Study guide: nanobody substitutions against UPF0102 protein AMJ68_01540

The target is UPF0102 protein AMJ68_01540, from Pseudomonadota.
Target sequence: MPAKHLQSGREAEDHARRYLARRGLKLVTRNYRSPYGEIDLIMRERDMLVFVEVRFRQNTEFGLAAETVGPRKQARLRATAEHYLMNTKGASDKPCRFDVVALAGDPTNGSINWYPDAF
Starting nanobody, numbered sequentially along this chain: QVQLVESGGGLVQPGGSLRLSCVDSRSITDIALSNWYRQAPGKERELVAALSSGGDTRYADSVKGRFTISRDNAKNTVYLQMRDLKPEDTAVYYCNLKLWKGFQPNPWGQGTQVTVSS

This is the structural model for those sequences.
């Protein structure tokens, strides 16, 4: 989990949270863990649960392909989201989606790209 | 099109057993959770059992050890096996599927009545 081990990863996650909050999403929890993996942010847009993967790259010149979440990571995120939905009262009947927030350059002042309903 | 259809309810004595079925005629394939809910008169609908796509299960404390949720993918059917039924289990039982993609929320079906009395 490279981004989870670094101070810049924590900073990028918090920046993504604030970015989404300014756009009307409310924080439900962060760093939700399951036996299958971890979800960086769980947010809420009205009644919609939004599971957020935050990705950070210091070097922005290598293109947007690096923001794609691969099939193995998608499977772990889905399994962890299922775990959340099963173990959280009232969550299993709510609509939900996966978003990706990609940060590049500076984790606190760099560019942000938000990909709603990424997968 | 046809939605989820619950069946298998009925009148049973305390200690009895029933198996509920929920048939999905739409053959939905991107299912995150398969759920059974129940609603007793004058009470809110409550989740009684959930089944993940990977086979993990979760049960309400009031039914743990007595109810078992399962799914037969070949028949597009979710089951709720209920054993050692008690009067407190009297309710209309509903199934519901949570999807990753597609239209949500799914509408509730008519449910199936379970009545436990001597």
């Amino acid at each position: 989990m490279p981004a989870k081990h670094l101070q810049s990863g924590r900073e990028a996650e918090d920046h993504a949270r604030r970015y989404l909050a300014r756009r009307g999403l409310k924080l439900v929890t962060r760093n939700y863990r399951s036996p299958y993996g971890e979800i960086d942010l769980i947010m809420r847009e009205r009644d919609m649960l939004v599971f957020v993967e935050v990705r950070f790259r210091q070097n922005t010149e290598f293109g947007l392909a690096a923001e794609t979440v691969g099939p193995r990571k998608q499977a772990r995120l889905r399994a962890t989201a299922e775990h959340y939905l099963m173990n959280t009262k009232g969550a299993s009947d709510k609509p939900c989606r996966f978003d990706v927030v990609a940060l590049a350059g500076d984790p606190t002042n760099g560019s942000i790209n938000w990909y709603p309903d990424a997968f | 099109q046809v939605q989820l259809v619950e069946s298998g309810g009925g009148l049973v004595q305390p200690g009895g057993s029933l198996r509920l079925s929920c048939v999905d005629s739409r053959s939905i394939t991107d299912i995150a959770l398969s759920n059974w809910y129940r609603q007793a008169p004058g009470k809110e609908r409550e989740l009684v059992a959930a089944l993940s796509s990977g086979g993990d299960t979760r049960y309400a404390d009031s039914v743990k050890g007595r109810f078992t949720i399962s799914r037969d993918n070949a028949k597009n059917t979710v089951y709720l096996q209920m054993r050692d039924l008690k009067p407190e289990d009297t309710a209309v039982y509903y199934c519901n599927l949570k999807l990753w993609k597609g239209f949500q929320p799914n509408p509730w079906g008519q449910g199936t009545q379970v009545t436990v009395s001597s």
Every structure and every outcome below is computed by a structure prediction model, a reasonable guess at best and not a laboratory measurement.

1. Problem: The template is the best design so far, which for now is the starting nanobody. Lys101, in CDR3, forms a salt bridge with target Asp117 and a side-chain hydrogen bond to the backbone of target Phe119. Is lysine 101 to glycine a predicted upgrade?
Solution: No, a predicted downgrade, and the template stays as it is. The model cannot place Gly101 with confidence. Glycine has no side chain, so the likely cost is the positive charge that faced Asp117.

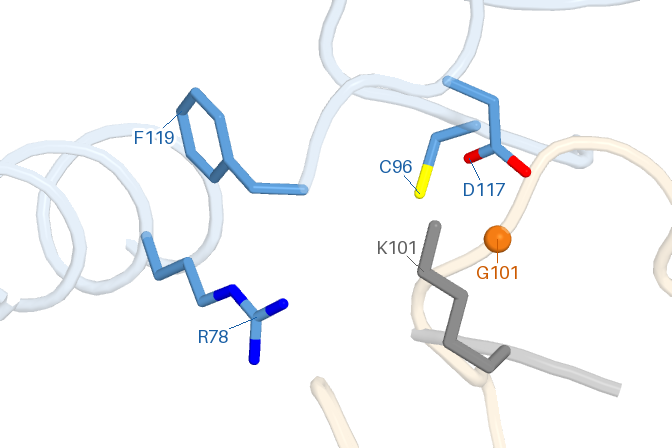
Close-up of lysine 101 to glycine, with the old side chain gray, the new one orange and target residues Arg78, Cys96, Asp117 and Phe119 blue. These views use one predicted model apiece and draw its polar contacts as dashes; the text counts only contacts that most of the models share.

2. Problem: Two substitutions arrive together: aspartate 30 to serine in CDR1 and arginine 58 to isoleucine in CDR2. Asp30 forms a salt bridge with target Arg78; Arg58 packs against target Met86 and Asn87 and hydrogen-bonds Asn87. Compared with the template, could you kindly tell me if this version has improved predicted binding to the target?
Solution: No, predicted binding has declined, and neither change is kept. Ser30 finds no lasting partner, Ile58 keeps only Met86, and Lys101 loses its contacts with Asp117 and Phe119. Losing charged and polar partners probably hurts, though the two changes cannot be separated.

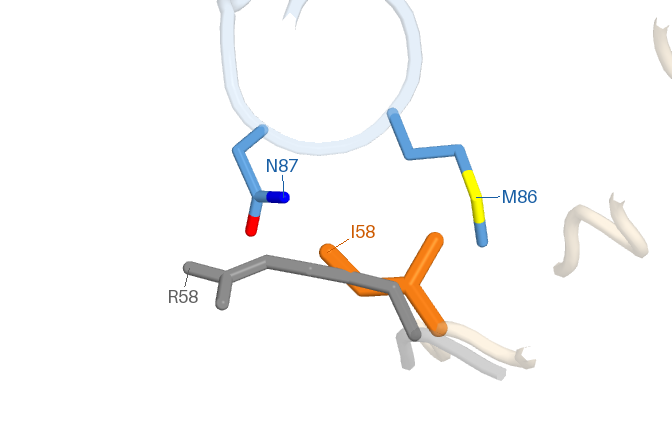
Close-up of arginine 58 to isoleucine, with target residues Met86 and Asn87.

3. Problem: Serine 53 to glutamine joins arginine 58 to tryptophan, both in CDR2. Ser53 hydrogen-bonds target Glu82 through its backbone and its side chain; Arg58 touches target Met86 and Asn87. Which direction does the predicted affinity for the target move?
Solution: Downward, by prediction, so the template is unchanged. Trp58 packs on Met86 and its side chain hydrogen-bonds that residue's backbone, while binder Asp56 gains packing on target Tyr36. Gln53, however, only grazes Glu82. The lost hydrogen bonds there may outweigh the gains.

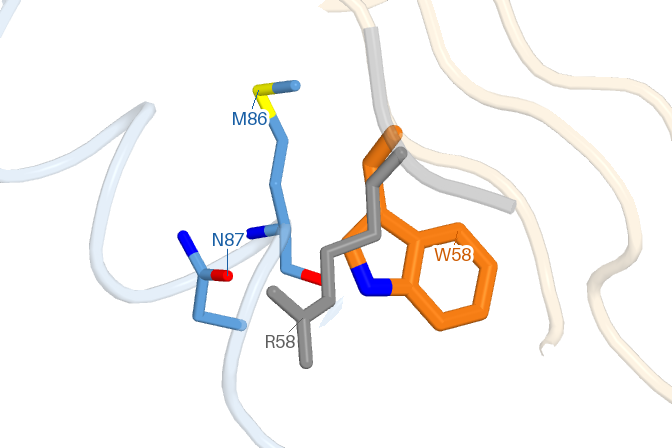
Close-up of arginine 58 to tryptophan, with target residues Met86 and Asn87.

4. Problem: Aspartate 56 to tryptophan in CDR2 is paired with tryptophan 100 to isoleucine in CDR3. Asp56 hydrogen-bonds target Tyr36 and packs on Met86. Trp100 lies against target Arg78, Ala81, Glu82, Cys96 and Phe98. Is the pair a predicted upgrade?
Solution: No, a large predicted downgrade; both are dropped. The model gives no dependable placement for either new residue. Isoleucine is smaller than tryptophan and not aromatic, so it probably cannot cover the same surface, but the round does not say which change does the damage.

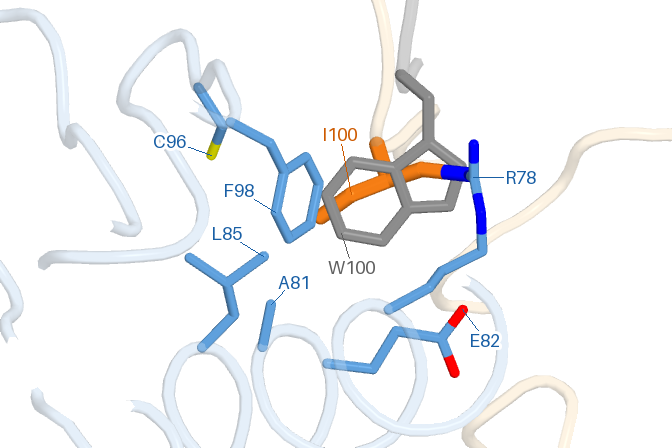
Close-up of tryptophan 100 to isoleucine, with target residues Arg78, Ala81, Glu82, Leu85, Cys96 and Phe98.

5. Problem: Serine 53 to lysine is combined with tryptophan 100 to lysine. In the template, Ser53 hydrogen-bonds target Glu82, and Trp100 covers target Arg78, Ala81, Glu82, Cys96 and Phe98. Compared with the template, has this version improved predicted binding to the target?
Solution: No, predicted binding declines sharply, and the template stands. Neither lysine is placed reliably. At position 100, a flexible charged chain is probably a poor stand-in for a broad aromatic one, and it brings a positive charge near Arg78. The share owed to position 53 is unknown.

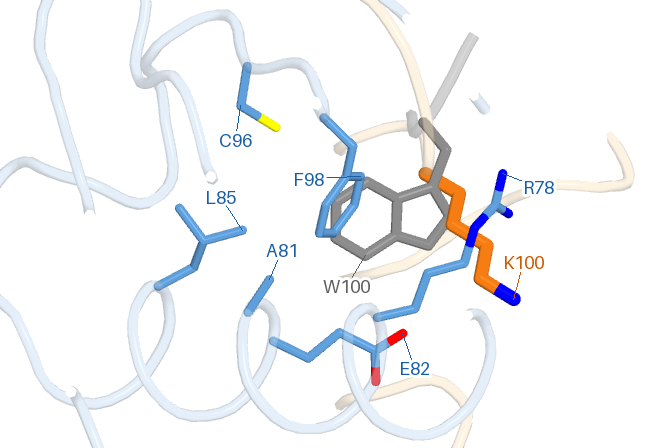
Close-up of tryptophan 100 to lysine, the variant laid onto the earlier design's pose, with target residues Arg78, Ala81, Glu82, Leu85, Cys96 and Phe98.

6. Problem: Here position 53 changes alone, serine 53 to tyrosine. Ser53 is the small CDR2 residue that hydrogen-bonds target Glu82. Which direction does the predicted affinity for the target move?
Solution: Downward, by prediction, and serine stays in the template. Tyr53 has no pose the model trusts. Tyrosine is much larger than serine, so bulk at this spot is the likely problem.

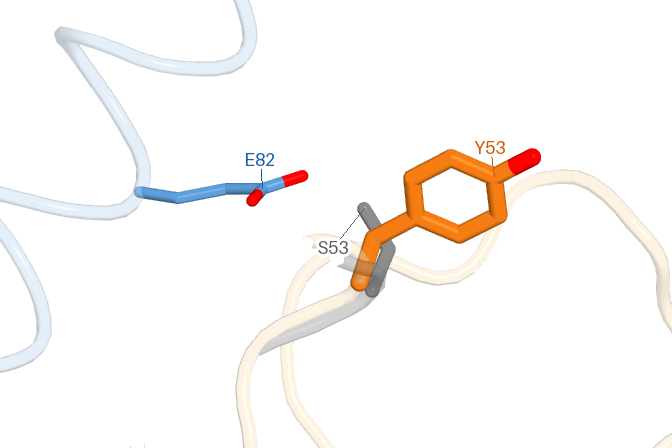
Close-up of serine 53 to tyrosine, with target residue Glu82.

7. Problem: Glycine 54 to histidine and aspartate 56 to glutamine both fall in CDR2. Gly54 makes only slight contact with target Glu82; Asp56 hydrogen-bonds target Tyr36 and packs on Met86. Is the pair a predicted upgrade?
Solution: Yes, a predicted upgrade, and both substitutions enter the template. His54 packs on target Ala79 and hydrogen-bonds Glu82, Gln56 packs on target His83 and Met86, and Trp100 adds contact with Leu85. A polar side chain beside Glu82, where glycine offered none, may help, but the pair is not split.

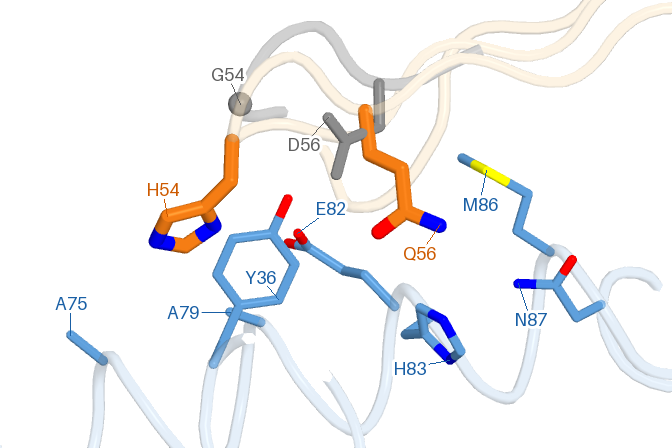
Close-up of glycine 54 to histidine and aspartate 56 to glutamine, with target residues Tyr36, Ala75, Ala79, Glu82, His83, Met86 and Asn87.

8. Problem: Three substitutions come together: histidine 54 to tyrosine, threonine 57 to aspartate and tryptophan 100 to phenylalanine. His54 touches target Ala79 and Glu82, Thr57 merely brushes Met86, and Trp100 covers Arg78, Ala81, Glu82, Leu85, Cys96 and Phe98. Compared with the template, has predicted binding to the target improved?
Solution: No, predicted binding has declined, and all three are dropped. Tyr54 reaches target Tyr36, Ala79, Glu82 and the backbone of His83, Asp57 still only brushes Met86, and Phe100 keeps every neighbor of Trp100. Gln56 does lose Met86, but these contacts do not clearly explain the decline.

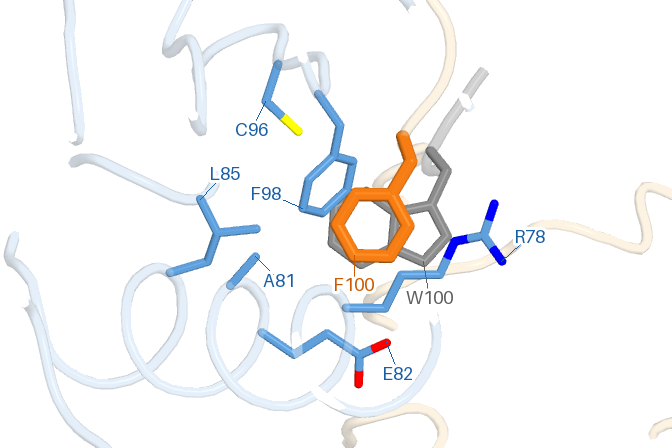
Close-up of tryptophan 100 to phenylalanine, with target residues Arg78, Ala81, Glu82, Leu85, Cys96 and Phe98.

9. Problem: Leu33, in CDR1, packs against target Leu85 and Met86. The only change is leucine 33 to proline. Which direction does the predicted affinity for the target move?
Solution: Steeply downward, by prediction; leucine remains. Pro33 cannot be placed with any confidence. Proline's ring restricts the backbone and offers less greasy surface than leucine, a plausible cause.

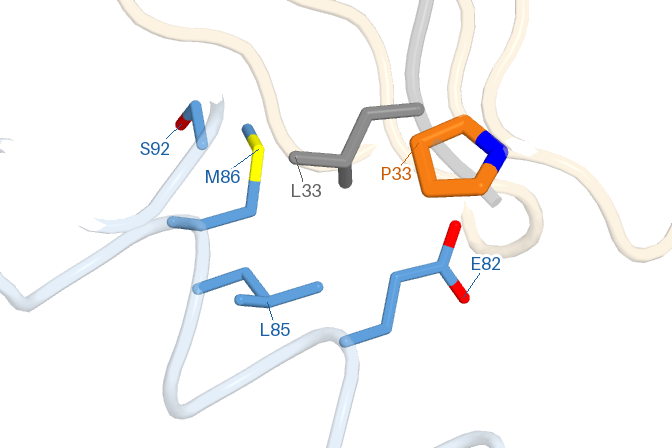
Close-up of leucine 33 to proline, with target residues Glu82, Leu85, Met86 and Ser92.

10. Problem: Alanine 32 to lysine, leucine 33 to tyrosine and arginine 58 to asparagine are made at once. Ala32 lies at the edge of target Glu82, Leu33 packs on Leu85 and Met86, and Arg58 packs on Met86 while its side chain hydrogen-bonds that residue's backbone. Is the trio a predicted upgrade?
Solution: No, a large predicted downgrade, and the template is untouched. None of the three new residues has a dependable position. Replacing leucine with a bulkier, partly polar side chain may contribute, but nothing here isolates it.

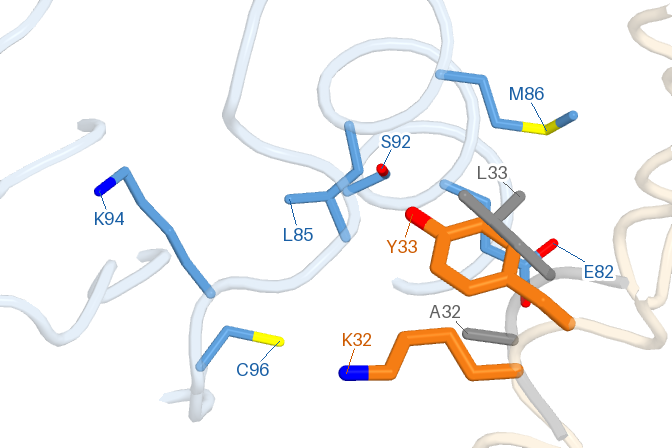
Close-up of leucine 33 to tyrosine and alanine 32 to lysine, with target residues Glu82, Leu85, Met86, Ser92, Lys94 and Cys96.

11. Problem: Leucine 33 to methionine accompanies tryptophan 100 to leucine. Leu33 packs on target Leu85 and Met86; Trp100 spans Arg78, Ala81, Glu82, Leu85, Cys96 and Phe98. Compared with the template, has this version improved predicted binding to the target?
Solution: No, predicted binding falls a long way, and neither is kept. Met33 holds only Met86, and Leu100 only Arg78 and Phe98. New contacts from Ala32, Lys101 and Gly102 do not make up for this. Leucine's smaller, non-aromatic side chain probably leaves much of Trp100's surface uncovered.

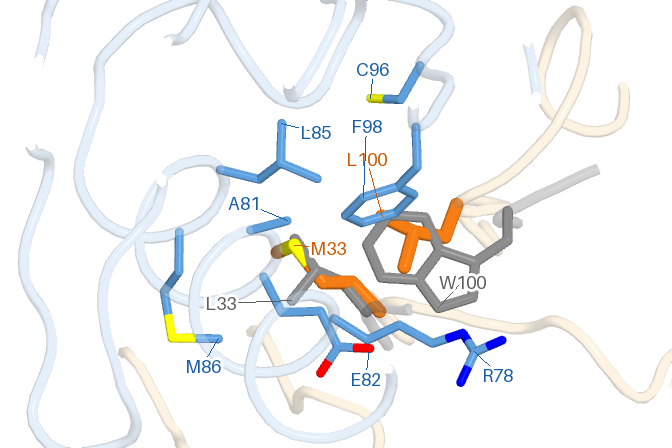
Close-up of tryptophan 100 to leucine and leucine 33 to methionine, with target residues Arg78, Ala81, Glu82, Leu85, Met86, Cys96 and Phe98.

12. Problem: Leucine 33 to glutamate is joined by arginine 58 to lysine. Leu33 rests on target Leu85 and Met86, and Arg58 also contacts Met86. Which direction does the predicted affinity for the target move?
Solution: Far downward, by prediction, and both are discarded. The model settles on no credible pose for either residue. A charged glutamate is a likely mismatch for greasy Leu85 and Met86, though lysine 58 could share the blame.

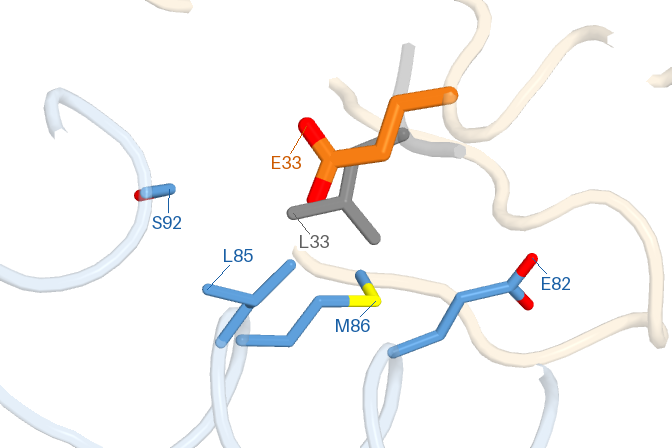
Close-up of leucine 33 to glutamate, with target residues Glu82, Leu85, Met86 and Ser92.

13. Problem: Alanine 32 to proline in CDR1 comes with serine 52 to asparagine in CDR2. Ala32 scarcely meets target Glu82, while Ser52 packs on it. Is the pair a predicted upgrade?
Solution: No, a large predicted downgrade, so the template holds. Neither residue is confidently placed, and the old contacts are too modest to explain so large a drop.

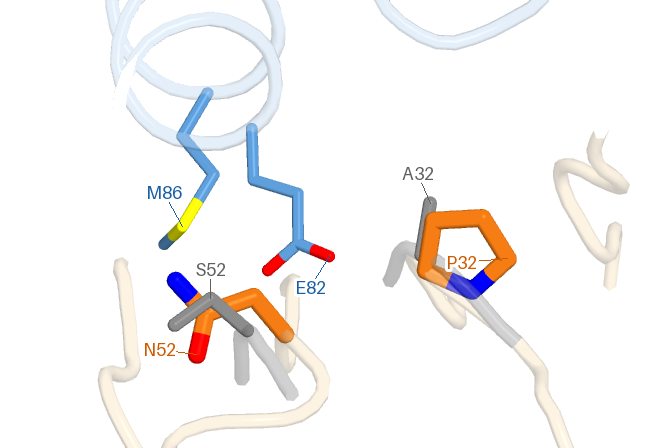
Close-up of serine 52 to asparagine and alanine 32 to proline, with target residues Glu82 and Met86.

14. Problem: In CDR3, Lys98 packs on target Leu85 and Ser92, and its side chain hydrogen-bonds the backbone of target Lys94. The single substitution is lysine 98 to valine. Compared with the template, has predicted binding to the target improved?
Solution: Yes, predicted binding has improved, and Val98 joins the template. It packs on target Asp93, Leu33 gains Ser92, and the Asn35 side chain hydrogen-bonds the backbone of Ser92. Lys101 loses its salt bridge with Asp117, and Trp100 its contact with Leu85. Removing a positive charge from near Lys94 may be part of the benefit.

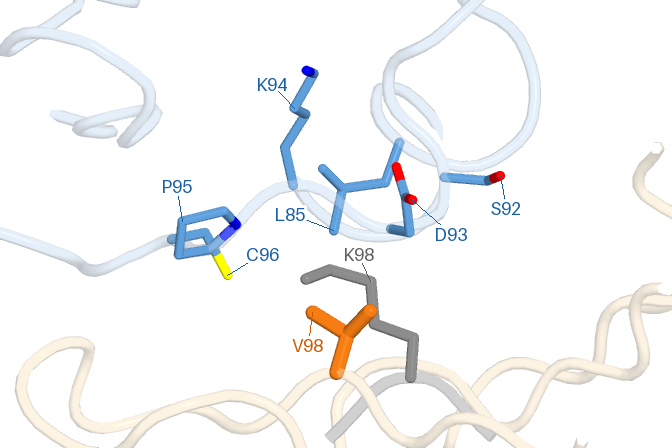
Close-up of lysine 98 to valine, with target residues Leu85, Ser92, Asp93, Lys94, Pro95 and Cys96.

15. Problem: Aspartate 30 to asparagine, serine 53 to methionine and lysine 101 to glycine are tried together. Asp30 pairs with target Arg78, Ser53 hydrogen-bonds Glu82, and Lys101 now packs on Asp117 and Phe119. Which direction does the predicted affinity for the target move?
Solution: Downward, by prediction, and none is kept. Asn30 has no steady partner and Met53 just skims Glu82, although Gly101 forms a backbone-to-backbone hydrogen bond with target Cys96. Neutral asparagine cannot form Asp30's salt bridge, one probable cost among three entangled changes.

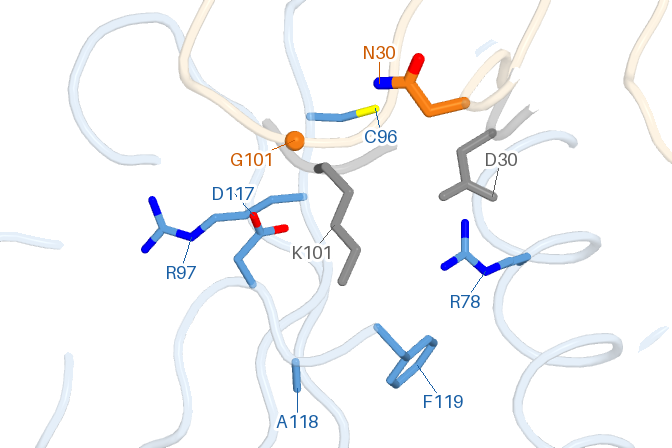
Close-up of lysine 101 to glycine and aspartate 30 to asparagine, with target residues Arg78, Cys96, Arg97, Asp117, Ala118 and Phe119.

16. Problem: Asparagine 96 to glutamate and glycine 102 to alanine both alter CDR3. Asn96 lightly touches target Ser92 and Asp93; Gly102 lightly touches Asp117. Is the pair a predicted upgrade?
Solution: No, a large predicted downgrade; the template stays put. Glu96 sits close to Asp93, Ala102 only skirts target Pro95, and Asp30 loses its salt bridge with Arg78, even as Lys101 regains its own with Asp117. Repulsion between the negative charges of Glu96 and Asp93 is a likely factor.

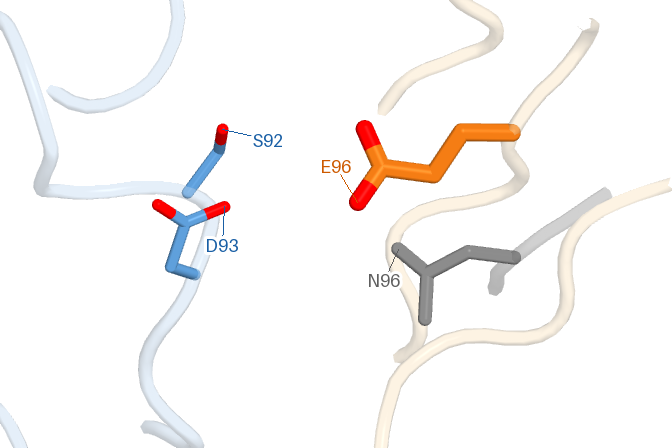
Close-up of asparagine 96 to glutamate, with target residues Ser92 and Asp93.

17. Problem: Histidine 54 to tyrosine returns, this time with glycine 102 to tryptophan. His54 packs on target Ala79 and hydrogen-bonds Glu82; Gly102 has slight contact with Asp117. Compared with the template, has this version improved predicted binding to the target?
Solution: No, predicted binding drops heavily, and both are rejected. Tyr54 packs on target Tyr36, Ala79 and Glu82 but no longer hydrogen-bonds Glu82. Trp102 meets only the fringe of target Met48, so its bulk seems to earn little. The contacts do not fully account for the size of the drop.

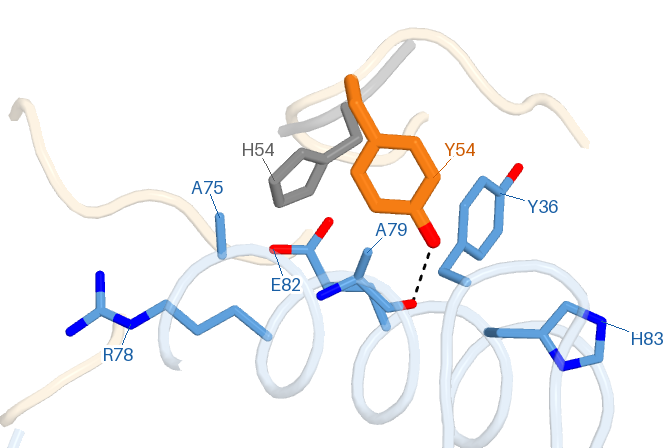
Close-up of histidine 54 to tyrosine, with target residues Tyr36, Ala75, Arg78, Ala79, Glu82 and His83.

18. Problem: Alanine 50 to isoleucine, glutamine 56 to leucine and asparagine 106 to aspartate form one variant. Ala50 slightly touches target Met86, Gln56 packs on it, and Asn106 lies near Asp93, Lys94 and Pro95. Which direction does the predicted affinity for the target move?
Solution: Strongly downward, by prediction, and all three are dropped. Ile50 and Leu56 do pack on Met86, and Leu56 adds Tyr36, but Asp106 has no steady contact and Ser53 loses its backbone hydrogen bond to Glu82. A new negative charge near Asp93 may be one cause.

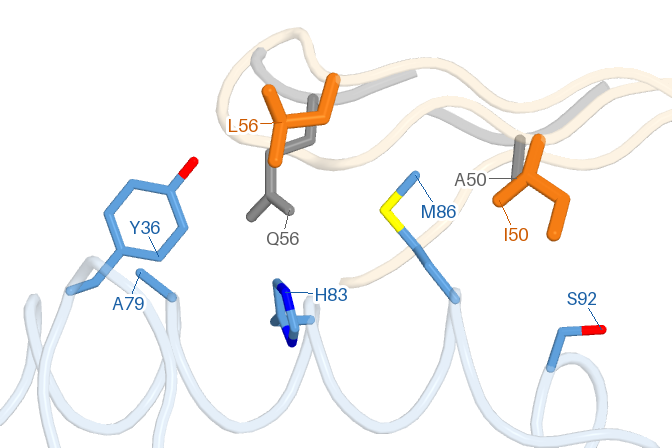
Close-up of glutamine 56 to leucine and alanine 50 to isoleucine, with target residues Tyr36, Ala79, His83, Met86 and Ser92.

19. Problem: Glutamine 56 to aspartate restores the starting residue, alongside lysine 101 to glycine and glycine 102 to arginine. Gln56 packs on target Met86, Lys101 on Asp117 and Phe119, and Gly102 hardly meets Asp117. Is the trio a predicted upgrade?
Solution: Yes, a predicted upgrade, and all three enter the template. Asp56 hydrogen-bonds Tyr36, and Gly101 bonds backbone to backbone with Cys96. Arg102 packs on target Met48, Arg97, Pro116 and Asp117, and forms a salt bridge with Asp117. Arg102 probably supplies the positive charge that Lys101 no longer does, though the three are not tested apart.

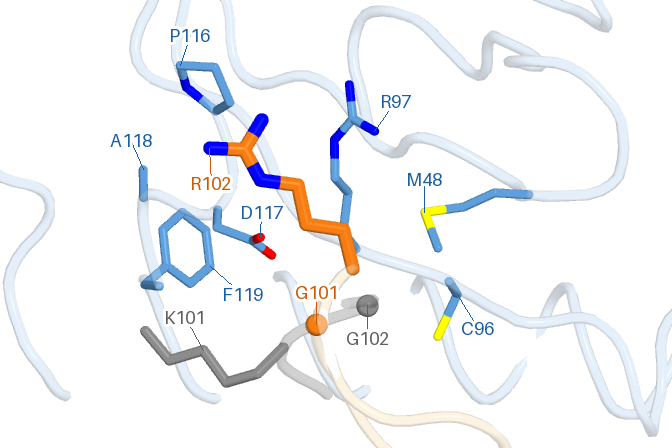
Close-up of glycine 102 to arginine and lysine 101 to glycine, with target residues Met48, Cys96, Arg97, Pro116, Asp117, Ala118 and Phe119.

The overall best is the template after this round. It differs from the starting nanobody by His54, Val98, Gly101 and Arg102, and is predicted to bind far better, with a confidently modelled interface.
Final nanobody: QVQLVESGGGLVQPGGSLRLSCVDSRSITDIALSNWYRQAPGKERELVAALSSHGDTRYADSVKGRFTISRDNAKNTVYLQMRDLKPEDTAVYYCNLVLWGRFQPNPWGQGTQVTVSS

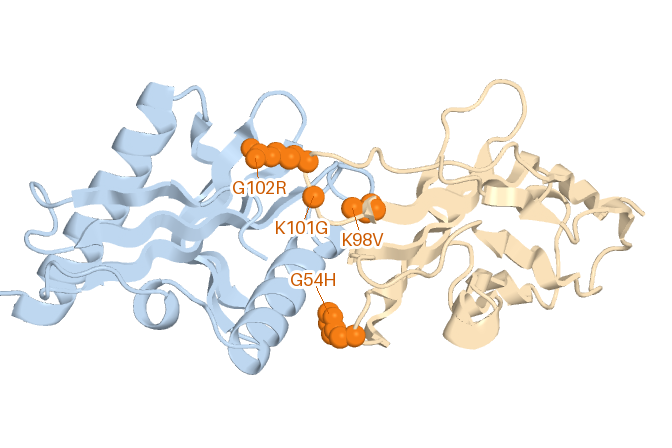
The whole final complex, target pale blue and binder pale orange, with the side chains that differ from the start shown as orange spheres.

What this target wants from a binder

The predictions favor a greasy, aromatic center. Trp100 covers target Phe51, Arg78, Ala81, Cys96, Arg97 and Phe98, and every variant replacing it ranks lower, though always with another change present. Leu33, against Leu85 and Met86, should stay a leucine: proline alone is heavily penalized, and tyrosine, methionine and glutamate appear only in variants that fall far.

Around that center, they favor matched charge and polarity. An acidic residue at 30 suits Arg78, and arginine at 102 suits Asp117. Glycine at 101 fares poorly alone but well beside Arg102. Position 53 should stay a small serine near Glu82. Histidine at 54 looks useful, and position 56 accepts aspartate or glutamine, but this evidence comes from combined changes. Arg58 is best left alone, since no variant replacing it does better. At 98, valine is predicted to beat lysine in a direct test.

What to avoid is bulk at 53, charge at 33, and probably new negative charge at 96 or 106, close to Asp93.